Substitutions in a minibinder against restriction endonuclease subunit S

A phenylalanine, the first of an adjacent helical pair, marks a largely helical site on restriction endonuclease subunit S from Helicobacter. The target sequence may be one domain of that protein. All complexes here are modeled, and all binding outcomes are predicted from them rather than measured.

Target: RGGYVRLELTEIKDSNFTPEQERQYRYIELANIGGNGNISTPTQDLGKNLPTRARRMVKEGDLIISSIEGSLNSCALITKEFDSCLVSTGFYVLKAKDINSETLLVLFKSRFFQEYLKKFPSGTILSAISKEELQNILIPKIDSNTQESIARHLQKSFKLRAKSKELLRAAKQRVEEEIVGGNTKVILES

Starting minibinder, 63 residues: MSEKTREERKEEEMREIFLKFMPIFFALYARMIEQGYSDEEIDEPDDRLADRRERAFDEVLSQ

Backbone model:
């Protein structure tokens, strides 16, 4: 009784955003969602060139979850790097009461939770999960200190991943410039 | 309120098992963060705890 609560959403985005035809947007697709909840580089294009489903704008702190798979494994946290991106209307964009987005991400990404969903006796793991099914998920009460520790860890991890990705991109560009410029010197050893 | 079916009782038992292991999972996760383990190192204990939980579920389902 006192050990768990229903997942209660404080925010869920149901309305579409209409991209301006000649304005650049970054678009996050399902294929951009990594296994650890990282987001690979989004597609950037003019609003008129985006898929018709690219109609949901996200903000830093939002949790995005694919509504299509029913597993809840295709989920990610919108960090500052991805603020104001668009996602497909096939994603729920949400925040929950009493559990921060980082802790909820850890739950949804865990093998522990995913195996529970697959073994539920009703056989109700669907190809698409409804908002009602999300709100019927029971989660344990987790003290605020533990949630804050998880949040700090994940935010630090995502910042380090973003920095590592940028450093790798810059290194690859530098090598490519040396090759195109006719230089034979290889930078990879430094 | 109708009498519980065998399936409803199994569902309740599985939920109780899930909720028993959830606090243990988060406590372990938080402790490993505080001890400086990497993301990769933290994933291994999650797998072991999930395996123990899965066996407990299988016992309930085989009843």

Each variant is made from and compared with the reference, the best design so far. Substituted positions are the binder's, while names such as F112 denote target residues unless assigned to the binder.

1. The first variant changes F to V at position 26, in the binder's first helix, and D to N at position 43, in its second. The starting design has no reliable placement, so neither residue has known contacts. When the pair is modeled, predicted binding is about the same. The placement stays uncertain, and the reference stands.

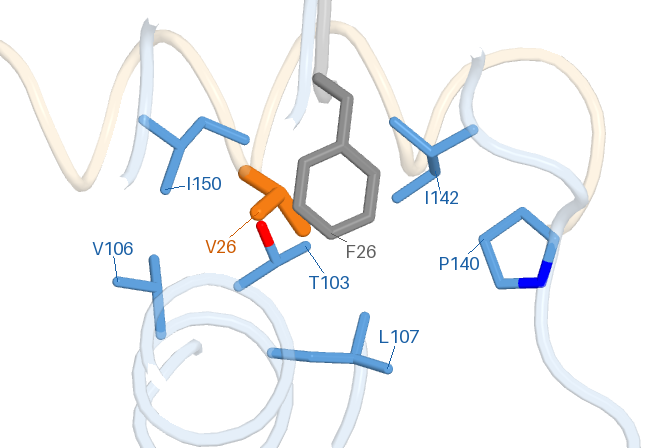
F to V at position 26 near T103, V106 and L107, with the old side chain gray, the new one orange and target residues blue. Each close-up shows one of several predicted models, with close polar atoms joined by dashes; the description keeps to bonds found in a majority of the models.

2. Two first-helix residues, likewise without known contacts, change: R to Q at position 15 and A to N at position 27. The pair boosts predicted binding and becomes the reference. The glutamine grazes Y116 and L138, and the asparagine grazes T146. Such light contacts explain little, and neither substitution can be credited alone.

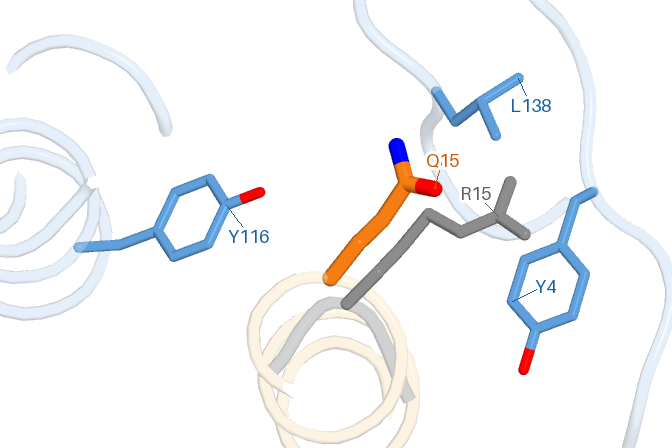
R to Q at position 15, with Y4, Y116 and L138.

3. Next come P to I at position 23, which rests against P140, and D to N at position 39, in the second helix, which hydrogen-bonds to H153 and S157. Predicted binding is essentially unchanged, and neither is kept. Isoleucine still meets P140, while asparagine retains both bonds and leans on H153, suggesting that these bonds need no negative charge.

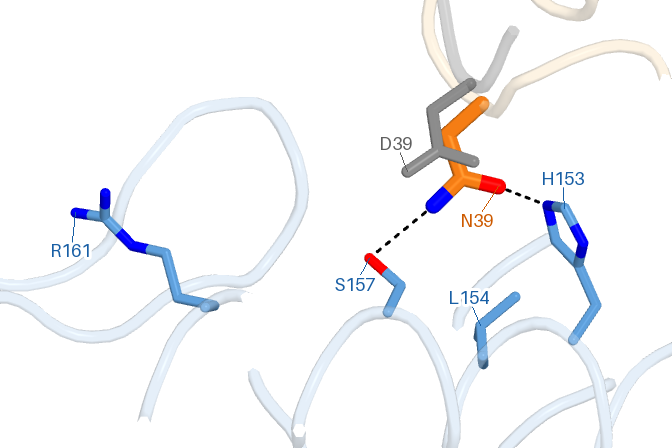
D to N at position 39, with H153, L154 and S157.

4. R to M at position 53 replaces a second-helix arginine lying against F112. The result is probably a much worse binder, and it is discarded. The model can no longer place it reliably. Methionine preserves a long, flexible chain, so the missing piece is plausibly arginine's charged end.

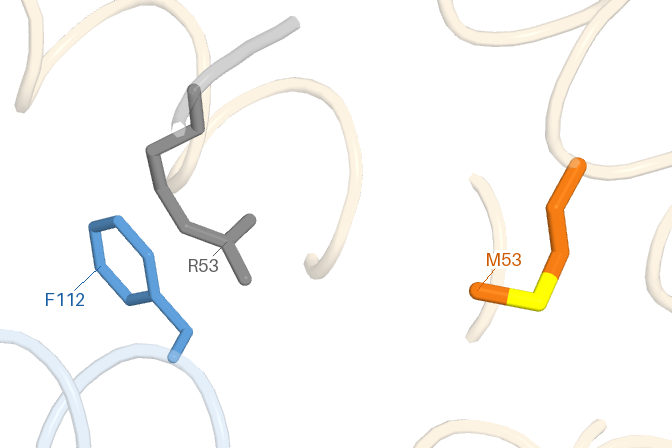
R to M at position 53, with F112.

5. E to D at position 7 shortens a first-helix residue that brushes P121, and Q to L at position 15 replaces one that brushes Y116 and L138. With both, predicted binding weakens sharply, so the reference stays. No dependable complex emerges. The faint original contacts do not explain so large a loss.

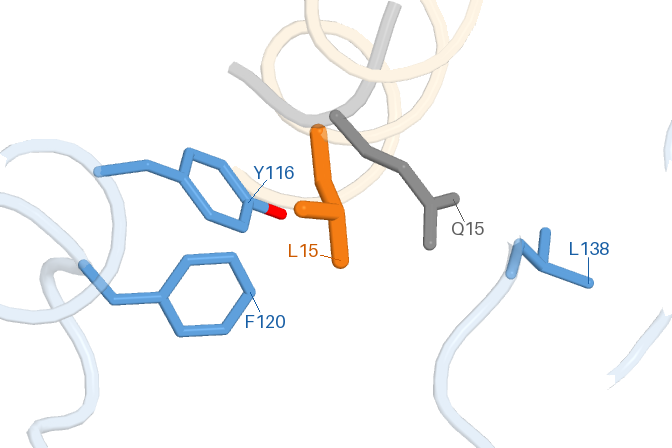
Q to L at position 15, with Y116, F120 and L138.

6. F to N at position 18 removes a first-helix ring touching F112, F113 and Y116. F to L at position 26 removes another, set among T103, V106, L107, I142 and I150. The modeled complex is destabilized, and the pair is dropped. Its geometry becomes uncertain. A small polar amide seems ill suited to aromatic neighbors, although either substitution could be responsible.

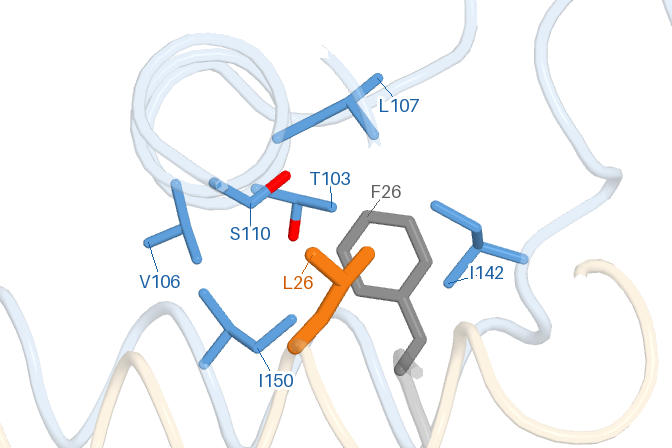
F to L at position 26, with V106, L107, I142 and I150.

7. P to G at position 23 alters the contact with P140, and E to N at position 34 replaces a first-helix residue just reaching S149. Together they strengthen predicted binding and form the new reference. Glycine scarcely meets P140, but asparagine hydrogen-bonds to S149, and the binder's Q15 now bonds to Y116. The gain may come from these bonds or from relieving the helix of a proline.

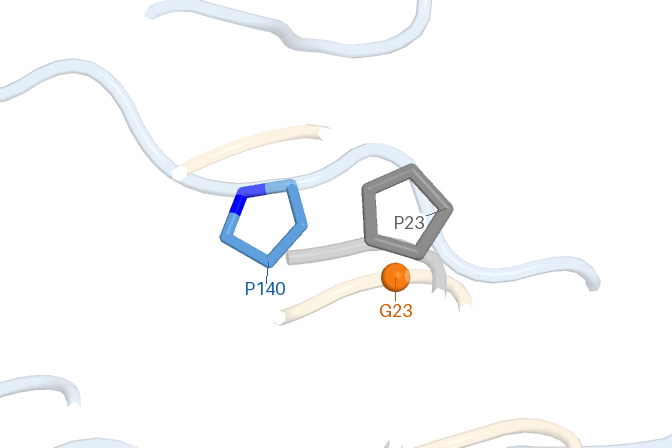
P to G at position 23, with P140.

8. F to L at position 18 changes the residue against F112, Y116, K119 and F120. L to I at position 19 changes its neighbor, which touches Y4, Y116, L138, I139 and P140. Predicted binding deteriorates greatly, and both are rejected. The binder loses its defined placement. Since both replacements are hydrophobic, shape probably matters: leucine lacks the flat ring, and isoleucine branches closer to the backbone.

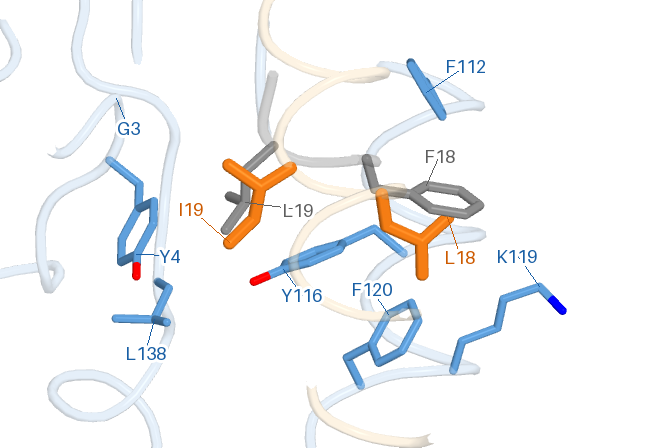
F to L at position 18 and L to I at position 19, with Y4, F112, Y116 and F120.

9. E to D at position 11 shortens a first-helix side chain resting on F120, while F to H at position 57 replaces a second-helix ring on F112. This is probably a worse binder, and the reference is retained. Aspartate only skims F120, and histidine makes no lasting target contact. Reduced cover over the two target rings may account for the loss.

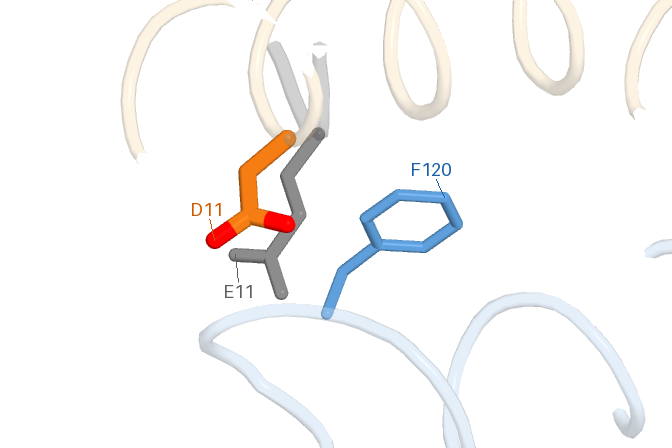
E to D at position 11, with F120.

10. M to I at position 14 changes a first-helix residue lying on F120. With it, predicted binding improves greatly, giving a new reference. Isoleucine keeps that contact and the binder's F25 gains S110, though several contacts elsewhere lapse. The contacts do not explain the size of the gain; a compact, less flexible side chain may simply sit better on the ring.

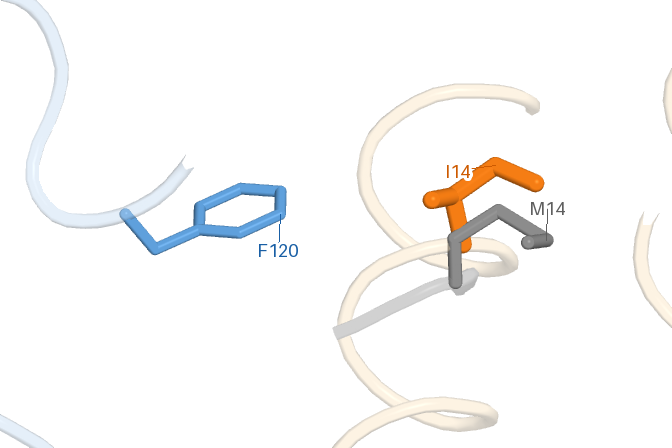
M to I at position 14, with F120.

11. I to E at position 14 puts a charge where isoleucine meets F120, and L to M at position 49 replaces a second-helix residue touching F112. In the model the complex is strongly destabilized, and neither is adopted. No convincing arrangement remains. A carboxylate may be costly to bury against F120, but the methionine could also contribute.

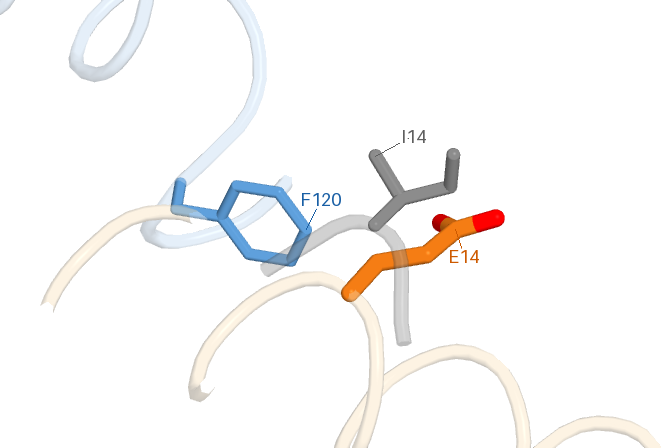
I to E at position 14, with F120.

12. Q to M at position 15 replaces the residue that hydrogen-bonds to Y116 and touches F120. E to I at position 16 replaces one that grazes Y4. The pair sharply reduces predicted binding and is set aside. The docking is again unresolved. Both variants with a nonpolar residue at position 15 fare badly, hinting that the amide matters, though each carries a second substitution.

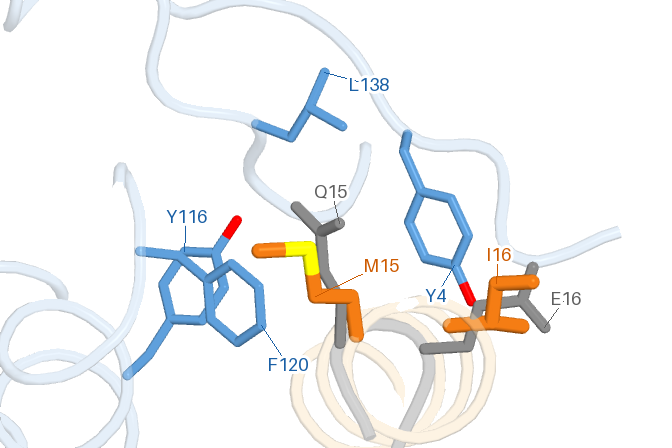
Q to M at position 15 and E to I at position 16, with Y4, Y116 and F120.

13. F to L at position 26, among T103, V106, L107, I142 and I150, is now paired with D to E at position 46, a second-helix residue on F112. Predicted binding improves, and the variant becomes the reference. Leucine keeps all those neighbors except I150, while the longer glutamate also reaches R111, whose positive charge may suit it. The binder's F21 gains F112, its M22 gains L107, and its N27 bonds to T146. Leucine is evidently tolerated, which points toward position 18 as the problem in variant 6.

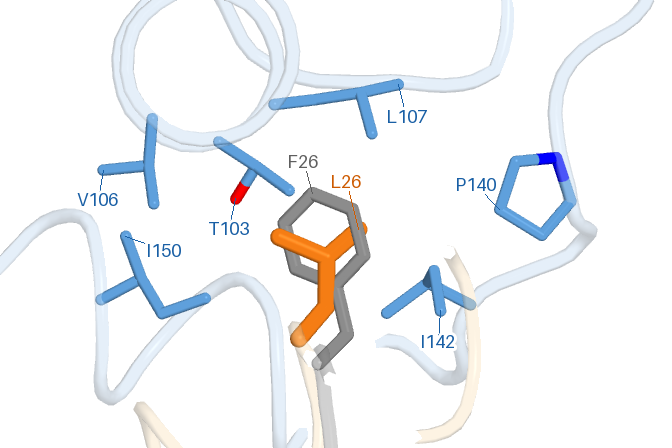
F to L at position 26, with T103, V106, L107 and I142.

14. A to G at position 30 strips a first-helix methyl group from T146 and I150. E to L at position 54 removes a second-helix negative charge near the like-charged E115. The variant is expected to bind far worse and is not kept. Glycine makes only glancing contacts, and leucine rests on E115. The binder's D51 gains a salt bridge to R111, but its R53 loses one to E115 and its N27 loses the T146 bond. These losses, or glycine's tendency to loosen helices, may outweigh the relieved repulsion.

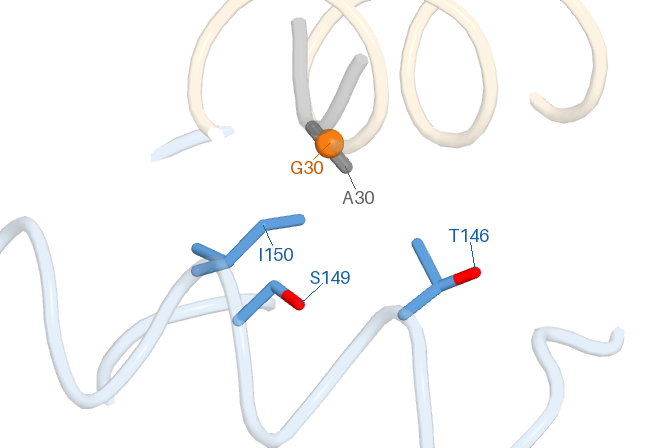
A to G at position 30, with T146, S149 and I150.

15. L to F at position 26 restores the ring beside T103, V106, L107 and I142. R to K at position 53 replaces an arginine that touches F112, forms a salt bridge with E115 and lies near the like-charged R111. With both, predicted binding weakens, and the reference stands. Phenylalanine regains I150, and lysine keeps F112 and the bridge. However, the binder's Q15 and F18 leave F120, and its N27 loses the T146 bond, suggesting a shift that either substitution could cause.

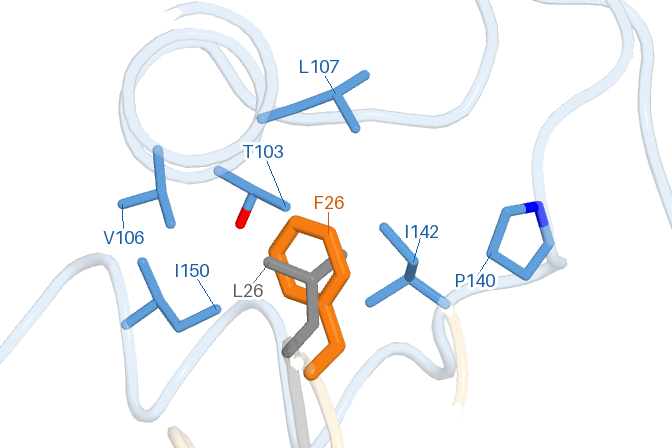
L to F at position 26, with V106, L107, I142 and I150.

The best design is variant 13, which has a confidently modeled interface and is predicted to bind far better than the start. It carries the binder residues I14, Q15, G23, L26, N27, N34 and E46.

Final sequence: MSEKTREERKEEEIQEIFLKFMGIFLNLYARMINQGYSDEEIDEPEDRLADRRERAFDEVLSQ

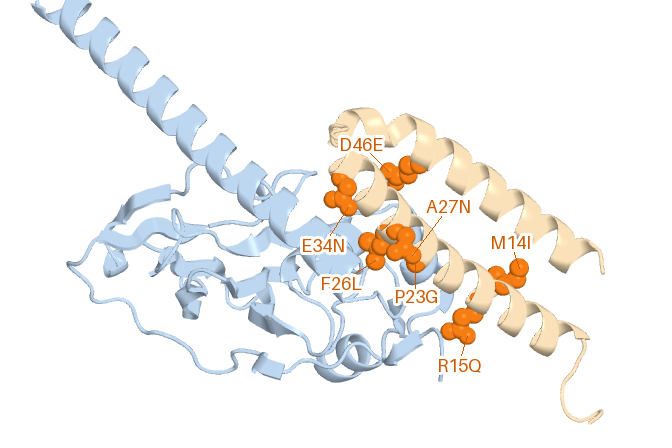
The whole final complex, with the target pale blue, the binder pale orange and side chains that differ from the start as orange spheres.

The predictions favor a hydrophobic first helix laid across the target's nonpolar surface. The binder's I14 and F18 suit the region around F120, its L19 and M22 meet Y116, and its F25, L26, Y29, A30 and I33 cover the stretch from V106 to I150 and H153. From the second helix, the binder's L49, A50 and R53 surround F112. Of the substitutions retained, only isoleucine at position 14 is shown to help on its own.

Around this core, the models favor amides at binder positions 15, 27 and 34, bonding to Y116, T146 and S149. They also favor acidic residues at 46 and 47 near R111, and arginine at 53 beside E115. Methionine at 53 is the clearest thing to avoid. With less certainty, because the substitutions come in pairs, the predictions also disfavor a charge at 14, a nonpolar residue at 15, loss of the ring at 18 and glycine at 30.